Designing a minibinder against a Streptomonospora restriction endonuclease domain-containing protein

The binder covers a stretch of strands, loops and short helices on this Streptomonospora protein, where hydrophobic and aromatic side chains lie among charged ones. The binder has 80 residues, arranged mainly as two helices.

Target sequence: MDYIKGIISLVGAEGAEIPAYSRGVRGEPAGGLPEGYRRLVEELGGFVVDGVVAVMPPESVLLYERSHDPRLAGSERRVTVDDGYAMKLGPRRGDEEIDHDRMQKWAEARVENGWSIFWEYSQPETRIVVTDYFEYFVYPMQPDEFLYKLLTRRLDCRPLIDADWPGERFEAAFL

Starting binder: SEQPKRDTEAIKKFLEEELEKLKKHEKKLEELKEQLKNTDPKETDEVEELKYQIFKTAFKIDRVEEIIGVLELAIEKRAQ

Predicted complex (target, then binder):
Amino acid sequence: MDYIKGIISLVGAEGAEIPAYSRGVRGEPAGGLPEGYRRLVEELGGFVVDGVVAVMPPESVLLYERSHDPRLAGSERRVTVDDGYAMKLGPRRGDEEIDHDRMQKWAEARVENGWSIFWEYSQPETRIVVTDYFEYFVYPMQPDEFLYKLLTRRLDCRPLIDADWPGERFEAAFL
Amino acid sequence: SEQPKRDTEAIKKFLEEELEKLKKHEKKLEELKEQLKNTDPKETDEVEELKYQIFKTAFKIDRVEEIIGVLELAIEKRAQ
């Protein structure tokens, strides 16, 4: 609740015209939608902040559910290059055990650097997982809290926070 | 109103940026694949490093393609 109002203020979204299709939830992925994500997209839909963070609208979350495959991060059978070379890379889980079969992508950030943002839904409490599939950063919080703390630099997240971004004010483009 | 038009223009600009990033990654991927082909298989450390870079580049391409799809859908919906 407070986090969503904070996000609205940070991106200047008071009175913004948000497309209805971007707010809509036509179904749910495996594990359902965390309350912090549901409430966030009901207010703002999907949106892009400064071209750095993209929060996916619910229909895109459902569309790309199967595009998350934890075996890509650690499965030799799932990585094939065009000329037929098969790459073998071991799984990387960071310092914590993560249930790769129970993660759902809901945002992208620093896409050029390969970072994706998931929620893990195999546990009673929602955890946010930031990963490039080789390193994993885990935050035991709802998506709205995560996003607010990211944008205000109240989160230790080296993959997404640097000297230049986040700044003090933000521009959102609503999807 | 003015906001929906500004949003559409911002999304198109972001899409163009992501398309350019995609081209750069695809070029890098092809260069890495060529390097791997030209590397002596007995140079195991170099082969493994090249395979690692190829894998990372392929993941970056996949993620950029996904966001491109999100942006293209948004543009299509707004054109309705």

Every structure and outcome here is a computed estimate, and none has been measured. Mutations always refer to the binder, and target residues are identified as such.

Trial 1. It seems that Q3E, K33R and R63F together are strongly unfavorable to predicted binding. Beforehand, Q3 hydrogen-bonds to the backbone of target E17, K33 touches target V81, and R63 lies against target G114 and Y133. The variant cannot be placed reliably, so its contacts offer no explanation.

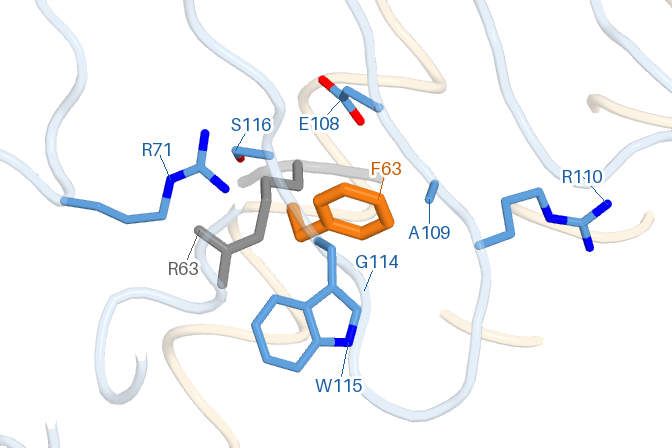
R63F near target E108, G114 and W115, with the old side chain gray, the new one orange and target residues blue. In every panel, a dashed line is a polar contact in that particular model; the text goes by what most predictions agree on, which may be fewer bonds.

Trial 2. Q3D, E18D and I54H would seem to leave predicted affinity much higher, and all three are carried forward. The binder shifts, position 3 lets go of the target, and H54 only grazes target V79, where I54 rested on target V81. Whereas E18 just brushed target V111, D18 forms a salt bridge with target R110, which also engages the binder's E17 and F14. Gathering around this arginine plausibly outweighs the lost salt bridge from K21 to target E112, though no mutation is tested alone.

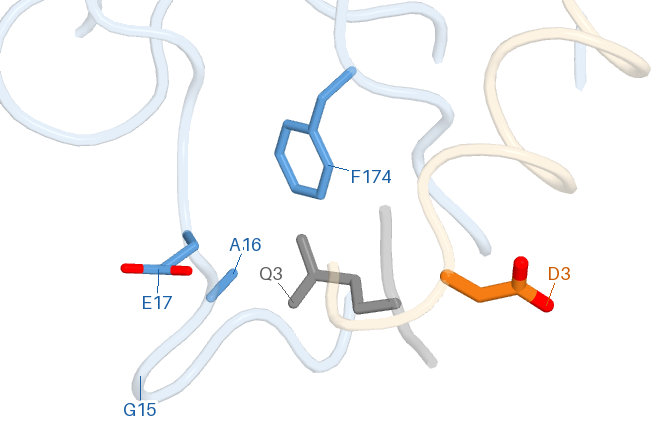
Q3D with target G15, A16, E17 and F174.

Trial 3. The modelled affinity with E17L, R63Q and E66R falls far short of the best design so far. L17 loses the salt bridge to target R110, and R66 loses those to target R71 and K105. R63 has been hydrogen-bonding to the backbone of target N113, G114 and D132, whereas the shorter Q63 bonds to target K105 and S116. Any of these losses could matter.

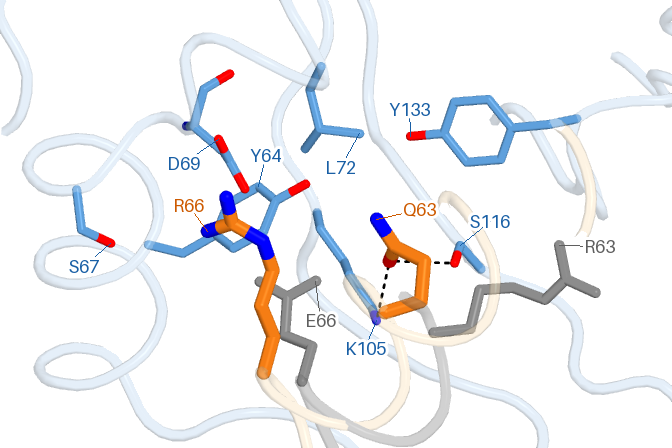
R63Q and E66R with target Y64, K105, S116 and Y133.

Trial 4. For F14Y, F59G and D62M, the computed effect on binding is very unfavorable, and no dependable pose emerges. F14 normally sits against target V48, G51 and R110, F59 against target S75, Y133 and F134, and D62 pairs with target R78. Glycine removes an entire ring and tends to weaken helices, making it a plausible but unproven cause.

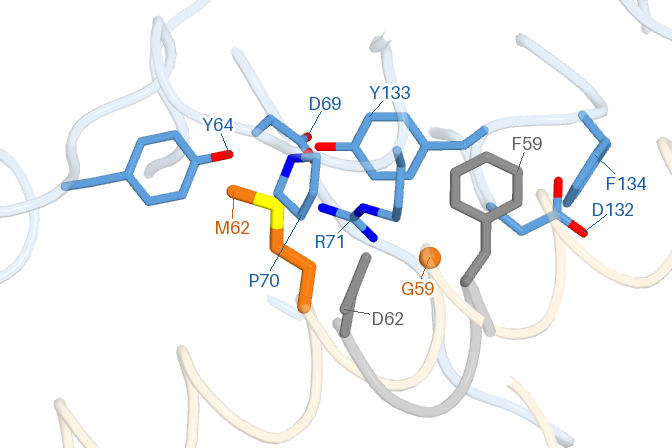
D62M and F59G near target R71, Y133 and F134.

Trial 5. The S1H, E65G and A74L variant shows greatly reduced binding in the prediction. Position 1 has little contact to lose, but G65 gives up a salt bridge with target R78. The binder moves, and L74 meets target E59 where A74 met target L175. Leucine may be too bulky here, although the new helical glycine is also suspect.

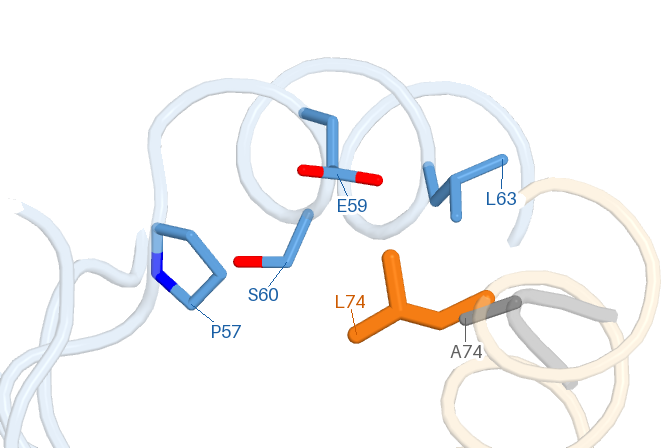
A74L with target P57, E59, S60 and L63, the old binder overlaid on the new pose.

Trial 6. Introducing D7E, F55Y and L71Q is expected to disfavor binding strongly. In a shifted pose, position 7 leaves target A173 for target P19 and Y21. Y55 touches target F134 instead of the V79, Y85 and M87 patch that held F55. Position 71 trades a faint contact with target L175 for faint ones with target E108 and R110. Added polarity may suit the hydrophobic surroundings of positions 55 and 71 poorly.

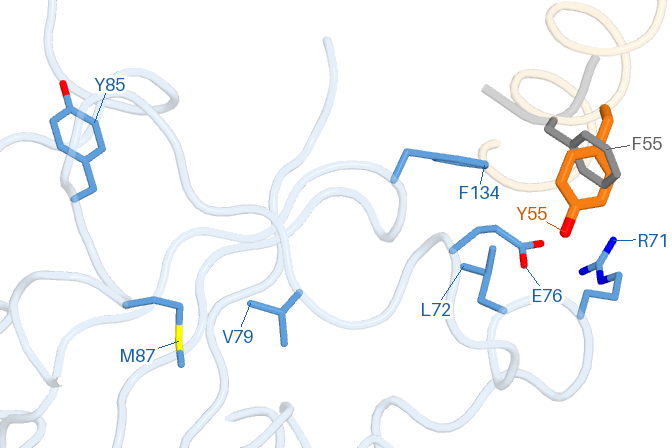
F55Y with target V79, Y85, M87 and F134.

Trial 7. It seems that I11L, F14Y and K60R are about neutral for predicted binding, and they are not retained. L11 still meets target L175, and Y14 keeps the phenylalanine's contacts while adding a hydrogen bond to the backbone of target G51. R60 stays against target N113 but loses its hydrogen bond. Tyrosine's apparent tolerance here points toward the other two mutations in trial 4.

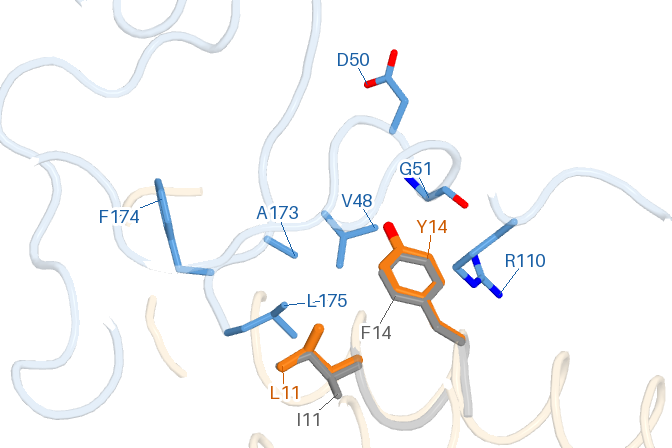
F14Y and I11L with target V48, G51, R110 and L175.

Trial 8. R63L, E65Y and R78F would seem to leave modelled affinity far lower, with no trustworthy pose. Leucine cannot supply R63's hydrogen bonds, tyrosine cannot make E65's salt bridge, and phenylalanine lacks the polar tip of the binder's R78, which hydrogen-bonds to the backbone of target F174. Position 63 is again implicated, though not isolated.

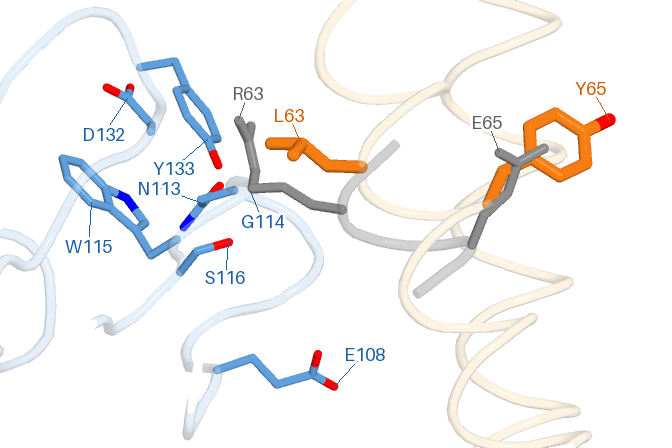
R63L and E65Y near target N113, G114, D132 and Y133.

Trial 9. The predicted affinity conferred by F55W, F59Y and I61W trails that of the best design so far. W55 exchanges target V79, Y85 and M87 for target F134, much as Y55 did. Y59 keeps target Y133 but loses target S75 and F134, while position 61 stays clear of the target. The larger aromatics may fit less well than phenylalanine.

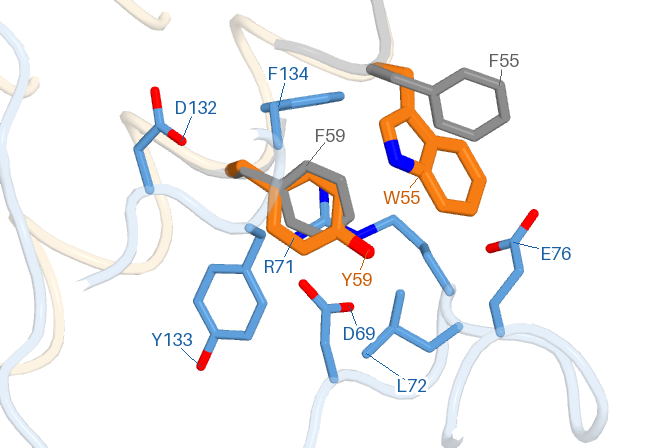
F59Y and F55W with target L72, Y133 and F134.

Trial 10. For D18N, K77R and R78K, the calculation gives a large loss of binding. R77 keeps its contacts with target Y21 and E59, and K78 still bonds to the backbone of target F174. Neutral N18, however, loses the salt bridge to target R110, and in the shifted pose F14 and K21 lose their hydrogen bonds to that residue. The missing charge is the likeliest explanation.

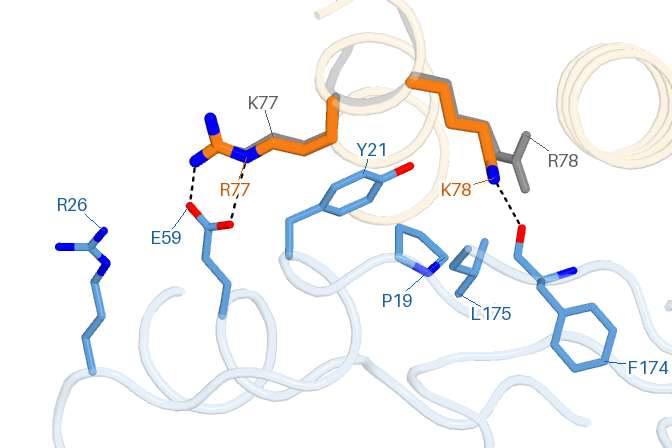
K77R and R78K with target Y21, E59 and F174.

Trial 11. The I11M, E66Y and K77I variant shows reduced predicted binding. The binder repositions, and M11 leaves target L175 to graze target S60. Y66 contacts target E65 instead of pairing with target R71 and K105, and I77 trades target Y21 and E59 for target L63. The new contacts apparently do not repay the lost salt bridges.

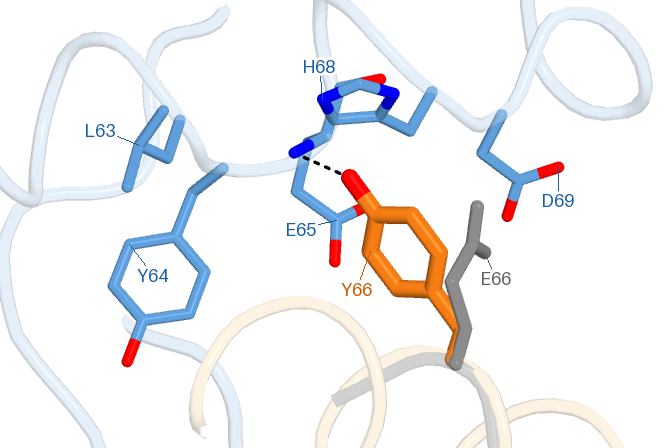
E66Y with target Y64, E65 and H68, the old binder superposed on the new pose.

Trial 12. Placing E48K, K51I and I61E in the binder strongly disfavors computed binding, and the pose becomes uncertain. Beforehand, K51 rests on target Y85, E48 just reaches it, and I61 has no lasting target contact. These sparse contacts do not explain the drop, though a charge at position 61 might disturb the binder's own fold.

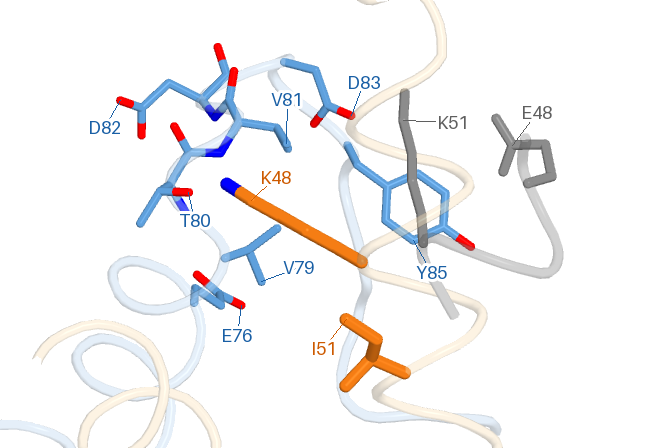
K51I and E48K near target V81 and Y85, the variant overlaid on the earlier design's pose.

Trial 13. It seems that Y52F, I61D and A74K are highly unfavorable to predicted binding, again leaving no reliable pose. Y52 normally touches target F134, and phenylalanine retains the ring. More suspect are another acid at position 61 and a long, charged lysine where A74 meets target L175.

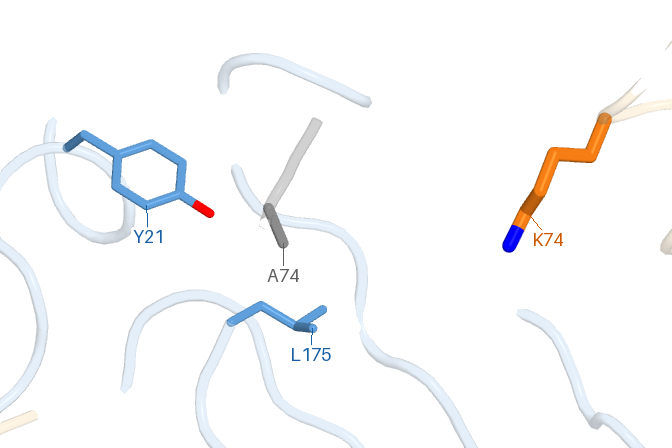
A74K near target Y21 and L175, the variant superposed on the earlier design's pose.

Trial 14. Y52M, K77G and R78W would seem to leave expected affinity much lower. The binder shifts, although M52 still touches target F134. G77 loses both target Y21 and the salt bridge to target E59. W78 now lies against target Y21, giving up the hydrogen bond to target F174. This end of the second helix probably relies on its polar links.

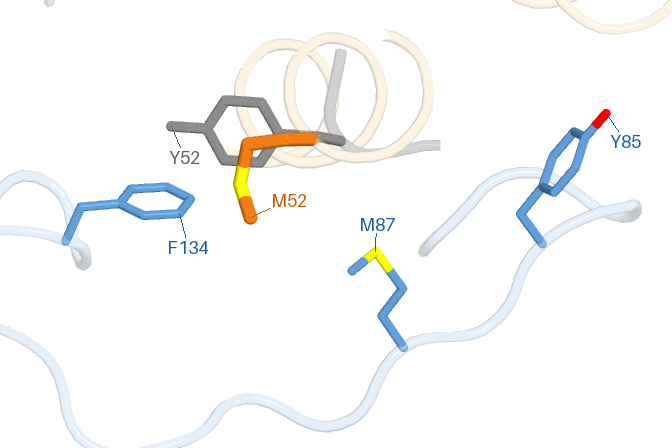
Y52M with target Y85, M87 and F134.

Trial 15. The modelled affinity conferred by D62K, I67M and L71F exceeds that of the best design so far, and all three are kept. K62 replaces a salt bridge to target R78 with hydrogen bonds to target Y133 and the backbone of target S67. M67 keeps target E108 but releases target R110. Where L71 only brushed target L175, F71 nestles against target V48, R110 and L175. Fuller packing and new hydrogen bonds could both contribute.

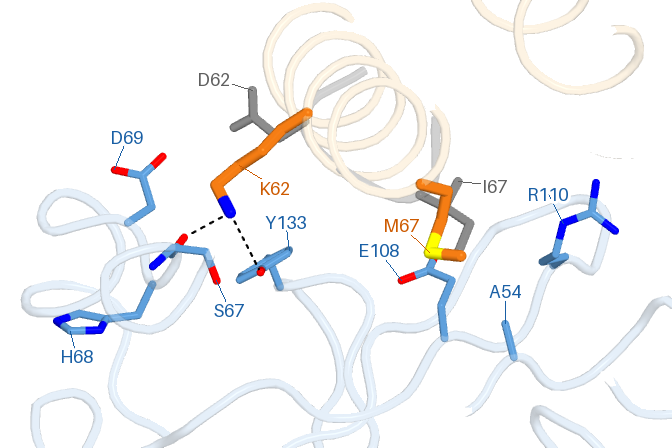
D62K and I67M with target S67, E108, R110 and Y133.

Trial 16. For K24R, L36Y and G69D, the predicted effect on binding is strongly unfavorable. Positions 24 and 36 make no steady target contact before or after, and position 69 only skims target Y64. Yet the binder shifts, and D7 loses target A173 and F174. The mutated residues' own contacts do not explain this.

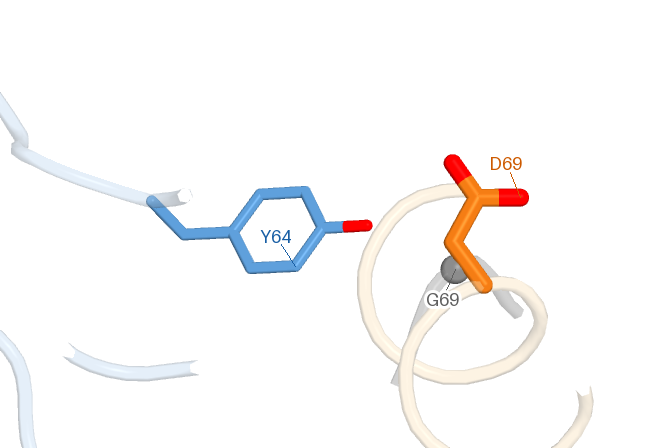
G69D beside target Y64.

The best design overall comes from trial 15 and carries Q3D, E18D, I54H, D62K, I67M and L71F. It is predicted to bind far better than the starting binder, with a confidently modelled interface.

Final binder: SEDPKRDTEAIKKFLEEDLEKLKKHEKKLEELKEQLKNTDPKETDEVEELKYQHFKTAFKIKRVEEMIGVFELAIEKRAQ

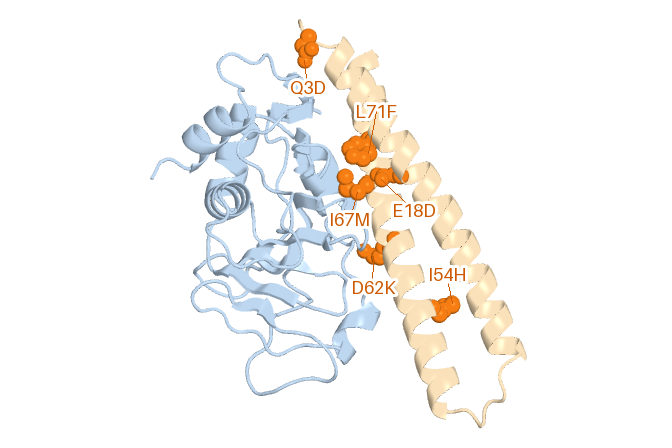
The final complex, with the target pale blue, the binder pale orange and side chains that differ from the start as orange spheres.

What does this target want? Since mutations come in groups, the lessons for single positions are inferences. The predictions favor acids at binder positions 17 and 18 facing target R110, with aromatic rings at 14 and 71 against target V48 and R110. They favor a branched hydrophobic residue at 11 and a small alanine at 74 beside target L175, and phenylalanine at 59 against target Y133 and F134.

Among the polar links, they favor arginine at 63 for the target backbone at N113, G114 and D132, and glutamate at 66 for target K105. Lysine at 62 appears to suit target S67 and Y133, while basic residues at 77 and 78 reach target E59 and the backbone of target F174. The predictions argue against removing the charges at 17, 18, 63, 66, 77 and 78, enlarging F55 or A74, putting an acid at 61, and adding glycines to the second helix.